# A nanobody interface with 50S ribosomal protein L30

This site asks a binder to cover exposed aliphatic side chains while accommodating the aspartate, glutamine and lysine that lie among them. Burying nonpolar surface is generally favorable, but polar groups that lose their water need new partners. The target is 50S ribosomal protein L30 from an unclassified Candidatus Riflebacteria, and the binder is a nanobody (VHH) of 124 residues.

Target sequence: MHCAKCAASKSWRDIVALLQARSSTAKEKTMTEKKVTIKLIKSMIGATQRQIKTLRALGLRRMQQEVEQVATPQILGMLDKVQRWVEIK

Starting nanobody: DVQLVESGGGLVHPGGSLRLSCAASGRTSSIRAMGWFRQAPGKDREFVAAISWSGGSTYYADSVQGRFTISRDNDKNSVYLQMNSLKPEDTAVYYCAALTLRVEVYEPEFYLYWGRGTQVTVSS

Folding the sequences together gives this model.
């Protein structure tokens, strides 16, 4: 089912895609609910271009800007790399 | 980046004890907490216990409070879960996980690094 596969792709897509329907059905509610608010708390002065691109991809462009993001493995991995500039709540 | 290896799982009778170990390697300086989660067949992964790196604070799910003890070996990047008074309901795969983000310890989605899991079976 392409639609079921899309619904299961919220986080850890590669692992979830390998699991049978049984595992996916048990996990959907917890994964779809988790969101985080992130805030840019430090100037990007001195950050590498890669770090700046990561912050922009997270949606952070201005000091003290807050953005809501879904806590997917991709988003959390990006946060792990730029956590110095970001407050997570 | 961070590699986690669990050990110590097995089969025990109800009322028995097991001690799980988890050794971390790689970029261990980024670890802010380590925790144990478990997943029984057909259920969601659930929080069991965690210990923070700074201050050594411990956290437990209500279902294991008083029976399980999490501890840490400061000289080695290892955490331990002493499980006493085991019940059939504790049967699950137990996963070690490392938290590197500055967030609460209870949510599995926030842990980026996971071990392979070790089976714990409590059966008559």
């Amino acid at each position: 089912m392409h639609c079921a596969k899309c619904a299961a792709s919220k986080s850890w897509r590669d692992i979830v895609a390998l699991l049978q329907a049984r595992s996916s059905t048990a996990k959907e509610k917890t994964m779809t609910e988790k969101k985080v608010t992130i805030k840019l708390i430090k100037s990007m002065i001195g950050a590498t271009q890669r770090q700046i691109k990561t912050l922009r991809a997270l949606g952070l462009r201005r000091m003290q800007q807050e953005v809501e993001q879904v806590a997917t493995p991709q988003i959390l991995g990006m946060l792990d790399k730029v956590q110095r500039w970001v407050e997570i709540k | 980046d961070v590699q986690l290896v669990e050990s110590g799982g097995g089969l025990v009778h109800p009322g028995g004890s097991l001690r799980l170990s988890c050794a971390a390697s790689g970029r261990t300086s980024s670890i802010r907490a380590m925790g144990w989660f478990r997943q029984a067949p057909g259920k969601d992964r659930e929080f069991v216990a965690a210990i923070s790196w700074s201050g050594g604070s411990t956290y437990y799910a209500d279902s294991v409070q008083g029976r399980f003890t999490i501890s840490r070996d400061n000289d080695k990047n290892s955490v331990y879960l002493q499980m006493n008074s085991l019940k059939p309901e504790d049967t699950a795969v137990y996963y070690c996980a490392a938290l590197t983000l500055r967030v609460e310890v209870y949510e599995p989605e926030f842990y980026l690094y996971w071990g392979r899991g070790t089976q714990v079976t409590v059966s008559s």

Numbering is sequential along each chain and follows no antibody scheme. All structures and outcomes are computational predictions that have not been tested experimentally.

On the target, the site comprises helical residues L76, G77, L79, D80 and Q83, strand residues V36, V86 and I88, and loop residues K34 and A71. The starting nanobody engages it through CDR3. Every change is made in the binder, and each design is compared with the reference, meaning the best design so far.

## CDR3 beside target Q83 and K34

R102N is predicted to weaken binding relative to the starting design. In the reference, binder R102 lies against target Q83 and hydrogen-bonds to the main chain of Q83 and V86, while its own backbone also bonds to Q83. Asparagine keeps only the bond made by its backbone, probably because its side chain is too short for the rest.

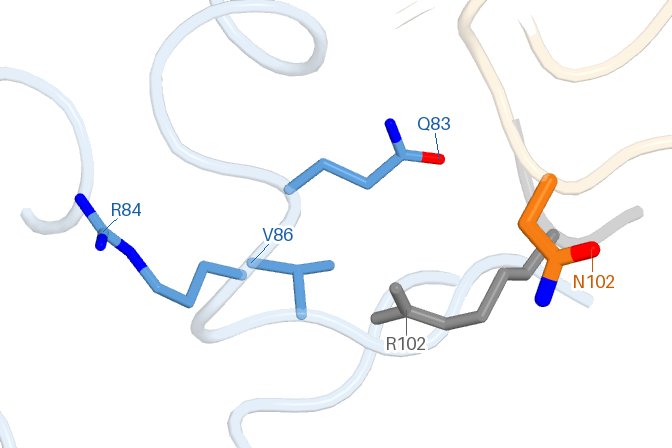
R102N with target Q83, R84 and V86, showing the old side chain in gray, the new one in orange and target residues in blue. Each close-up shows one of several predicted models, with close polar atoms joined by dashes; a bond that most other predictions lack is treated as absent in the text.

R102M also scores below the reference. The binder shifts, and again only the bond from its backbone to target Q83 survives. Methionine has much of arginine's length but no side-chain donors, which suggests that reach alone is insufficient.

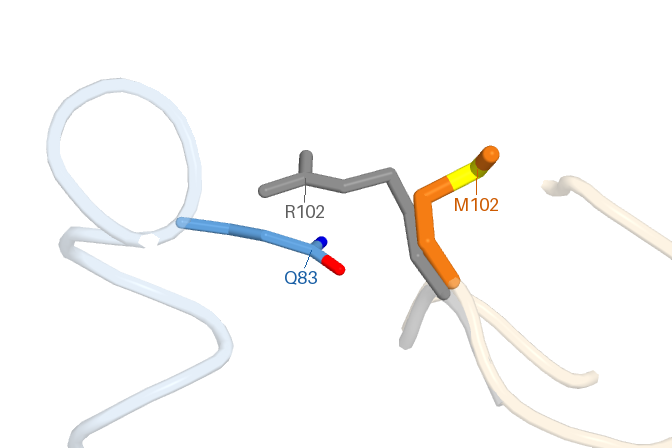
R102M beside target Q83.

F110Y is predicted to be tolerated, scoring about level with the reference, and is not adopted. Binder F110 rests against target K34, V36 and L76. In a shifted pose, tyrosine keeps K34 and L76, loses V36 and adds a hydrogen bond to K34, so the polar gain may offset the lost packing.

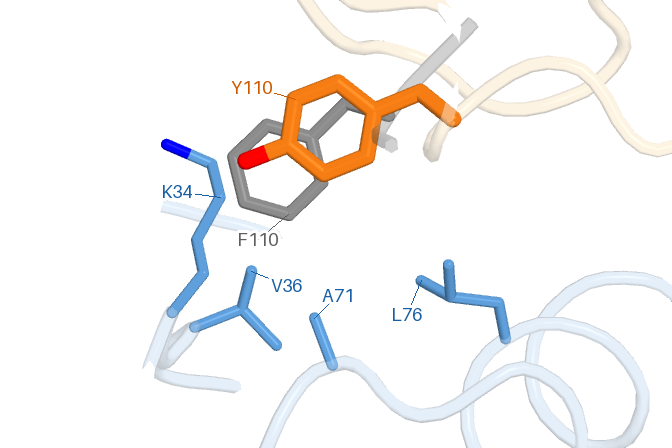
F110Y with target K34, V36, A71 and L76.

With F110I, predicted affinity is far lower. The binder cannot be placed reliably, so its new contacts are unknown. Since tyrosine is tolerated, a plausible inference is that an aromatic ring spans target K34 and L76 in a way that short, branched isoleucine cannot.

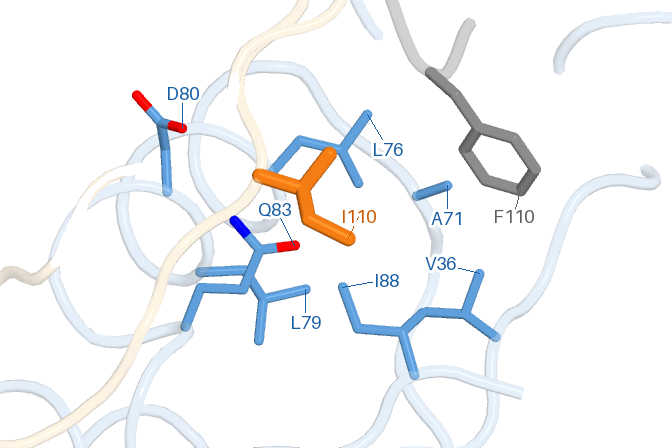
F110I with target residues including V36, A71 and L76.

R102G is predicted to be severely damaging, and no dependable bound arrangement emerges. Glycine removes the side chain that reaches target Q83 and V86. It also makes the loop more flexible, which may explain why it fares worse than asparagine or methionine.

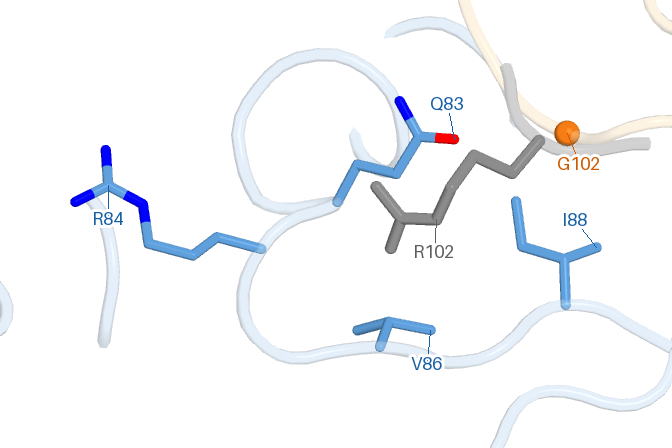
R102G with target Q83, R84, V86 and I88.

E107T is predicted to strengthen binding, and this design becomes the reference. Binder E107 only grazes target K34, whereas threonine packs against it as the pose adjusts. Despite its complementary charge, glutamate forms no salt bridge there, and a compact neutral residue may fit better along the lysine's hydrocarbon stem.

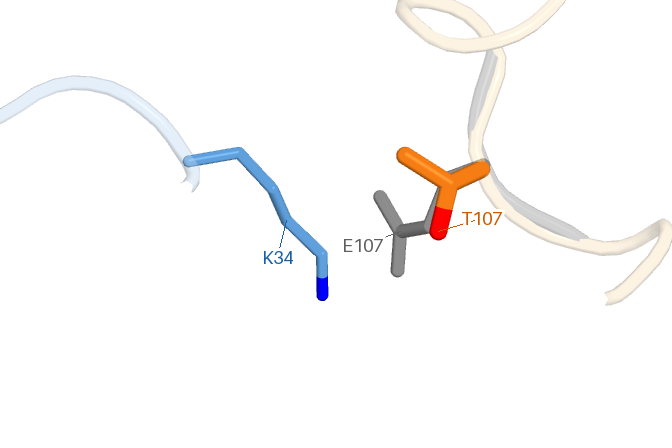
E107T beside target K34.

## The helix face around target L76 and its flanks

L101G, made with T107 in place, scores far below the reference. Binder L101 sits at the center of the site, against target L76, L79, D80, Q83 and I88. The glycine design has no reliable pose, consistent with the loss of a nonpolar anchor between helix and strand.

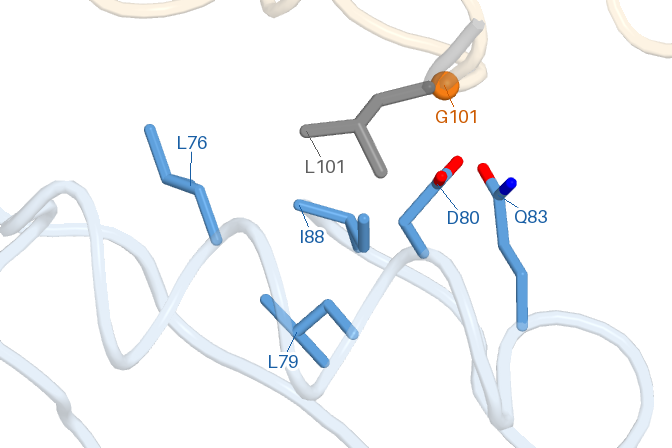
L101G with target L76, L79, D80, Q83 and I88.

L101R/L112F/Y113I is expected to be a much weaker binder, and its position on the target is uncertain. The changes put a charge at the central leucine position, enlarge the residue lying on target L76 and D80, and remove the tyrosine that hydrogen-bonds to D80. Any of these could contribute.

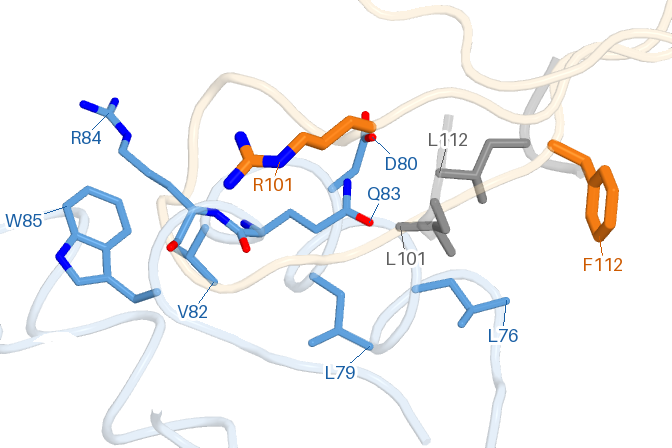
L101R and L112F with target residues including L76, L79, D80 and Q83.

For R32L/Y106V/L112Y, predicted affinity is much lower. Binder position 32, in CDR1, loses a marginal contact with target Q83, and position 106 has no persistent contact before or after. Binder Y112 keeps target L76 but exchanges D80 for P73 and G77.

As the pose moves, binder E109 meets target K34, but binder L101 leaves target L76 and D80, and binder R102 loses its bond to the main chain of target Q83. The larger ring may displace the loop, although its effect is not isolated.

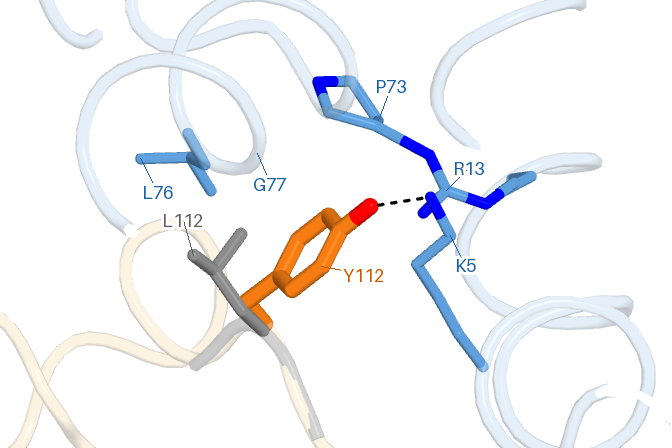
L112Y with target residues including P73, L76 and G77.

L101F is predicted to weaken binding greatly, and yields no trustworthy pose. Phenylalanine is nonpolar like leucine, so the space between target L76, L79 and I88 appears to select for size and shape as well.

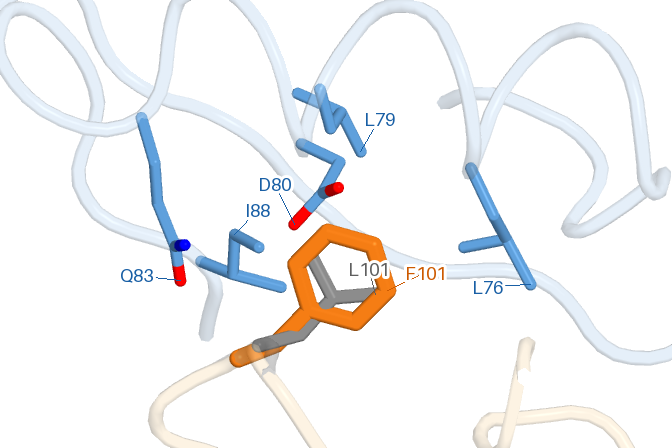
L101F among target L76, L79, D80, Q83 and I88.

T100K/R102S/L112W scores far below the reference, with no well-defined complex. In the reference, binder T100 hydrogen-bonds to target D80 and, through its backbone, to Q83. Lysine could in principle pair with D80, but it arrives with a bulky tryptophan and the loss of binder R102, so its own effect is unknown. The earlier single changes make the missing arginine a likely contributor.

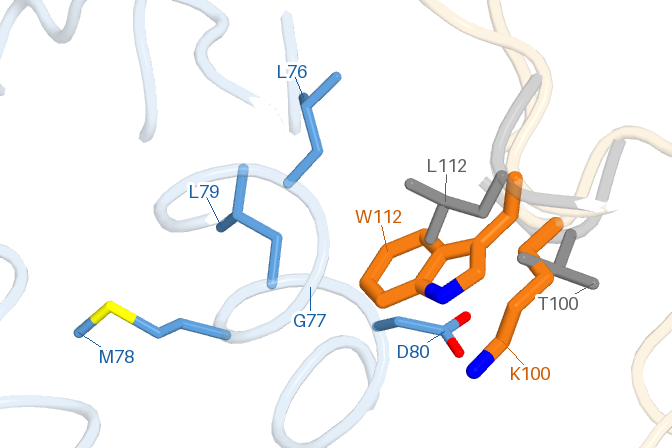
T100K and L112W with target L76 through D80.

Y106F/T107N/F110S is predicted to be highly damaging, and the binder has no reliable placement. Binder Y106 makes no lasting contact in the reference, but T107 and F110 both lie against target K34. Loss of the ring at binder position 110 is a plausible cause, given F110I, though the other changes may share responsibility.

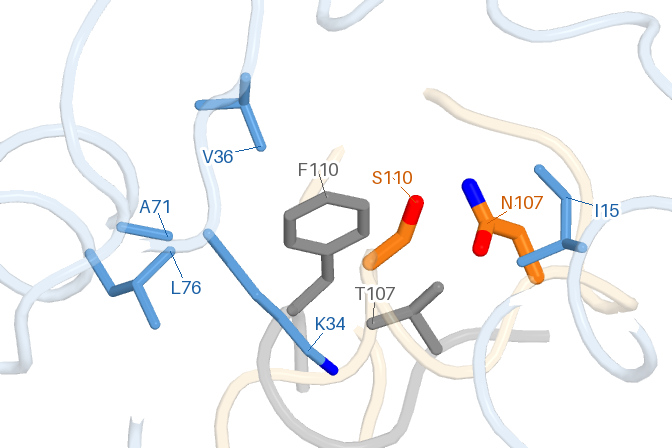
T107N and F110S with target residues including K34, V36 and L76.

L101I lowers predicted affinity, though less than glycine or phenylalanine does. Isoleucine retains target L76, L79, Q83 and I88 but loses D80, and the pose shifts. Binder T100 trades its hydrogen bond to target D80 for packing, and binder L112 loses D80 while gaining target P73. Binder F110 leaves target L76, and binder E109 reaches target K34. Branching nearer the backbone thus seems to disturb the loop's fit, particularly around D80.

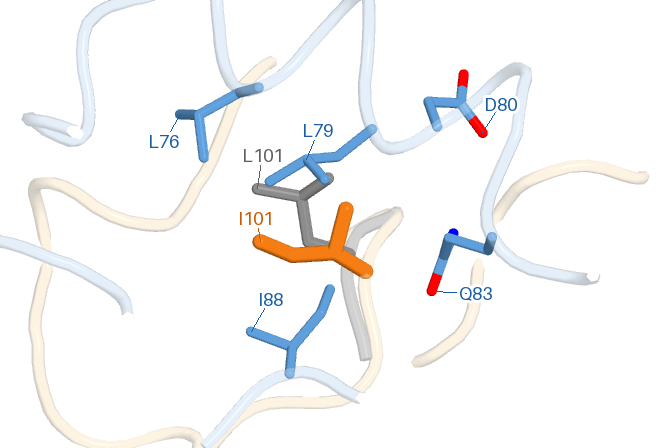
L101I with target L76, L79, D80, Q83 and I88.

## The strand at target I88 and the surroundings of D80

R32N/V103L/F110Y is predicted to be advantageous and becomes the reference, retaining T107. Binder N32 lacks the arginine's glancing contact with target Q83, and binder L103 rests on target I88 as valine does. Binder Y110 keeps target K34 but not V36 or L76. In the shifted pose, binder L101 also gives up target Q83 and I88.

These contacts do not explain the gain. Leucine may cover I88 more fully, but no single change can be credited, and F110Y alone is neutral in the starting background.

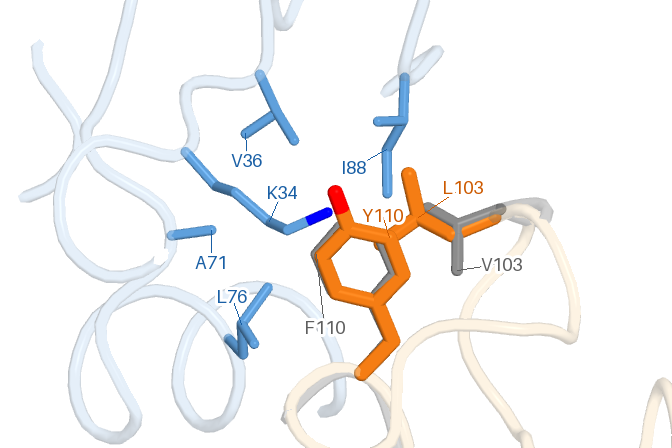
V103L and F110Y with target K34, V36, A71, L76 and I88.

Y113H scores below this new reference. Binder Y113 hydrogen-bonds to target D80, which the shorter histidine scarcely reaches. The pose shifts, and a salt bridge that the reference makes between binder R27, in CDR1, and D80 is also lost. Tyrosine may therefore help position other partners of the carboxylate.

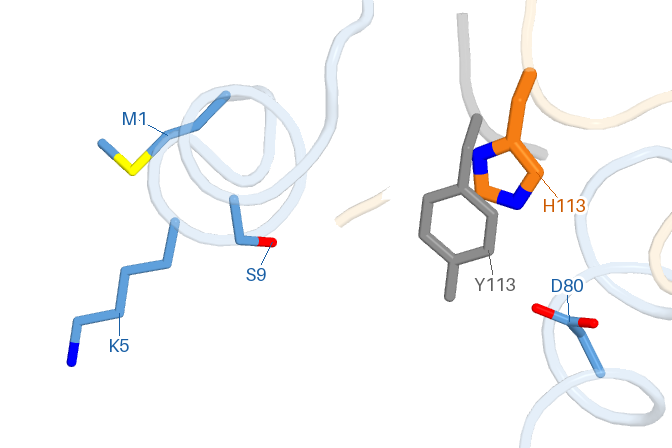
Y113H with target M1, K5, S9 and D80.

R27H/E109Q/L112R is expected to be a far weaker binder. Binder H27 loses the salt bridge to target D80, while position 109 only brushes target L76 with either side chain. Binder R112 forms its own salt bridge to D80 but no longer covers L76, and in the altered pose binder Y113 loses its bond to D80. The new charge pair apparently cannot compensate for what the combined changes remove.

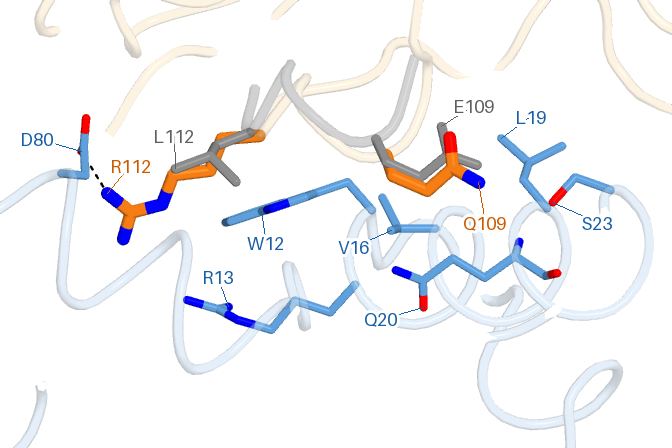
E109Q and L112R with target residues including R13, V16 and D80.

## The interface as a whole

The best design is R32N/V103L/E107T/F110Y. It scores far above the starting nanobody, and its interface is predicted with moderate confidence.

Final nanobody: DVQLVESGGGLVHPGGSLRLSCAASGRTSSINAMGWFRQAPGKDREFVAAISWSGGSTYYADSVQGRFTISRDNDKNSVYLQMNSLKPEDTAVYYCAALTLRLEVYTPEYYLYWGRGTQVTVSS

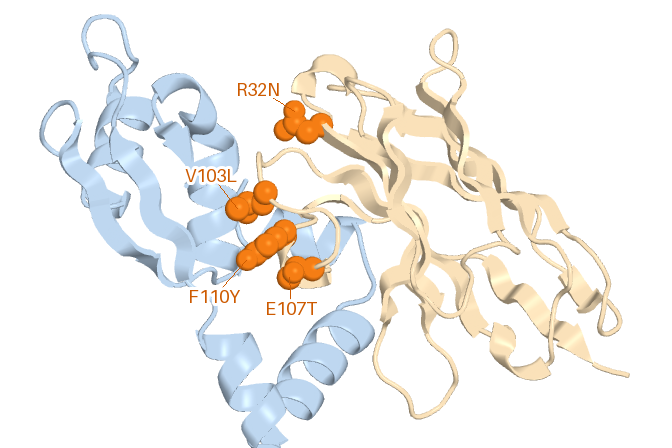
The final complex, with the target in pale blue, the binder in pale orange and side chains that differ from the start as orange spheres.

The predictions favor a closely fitted nonpolar center bordered by hydrogen-bond donors. Leucine at binder position 101 covers target L76, L79 and D80, supported by binder L112 on the helix and L103 on target I88. Arginine at binder position 102 reaches the main chain of target Q83 and V86. Target D80 takes hydrogen bonds from binder T100 and Y113 and a salt bridge from binder R27. Beside target K34, the favored binder residues are threonine at 107 and an aromatic ring at 110.

The predictions disfavor removing, enlarging or rebranching the side chain of binder L101, replacing R102, losing the ring at 110, and shortening Y113 to histidine. Larger residues at 112 appear only in combinations predicted to be much weaker, so they warrant caution, but the preferences at binder positions 27, 100, 103 and 112 are not isolated by any single change.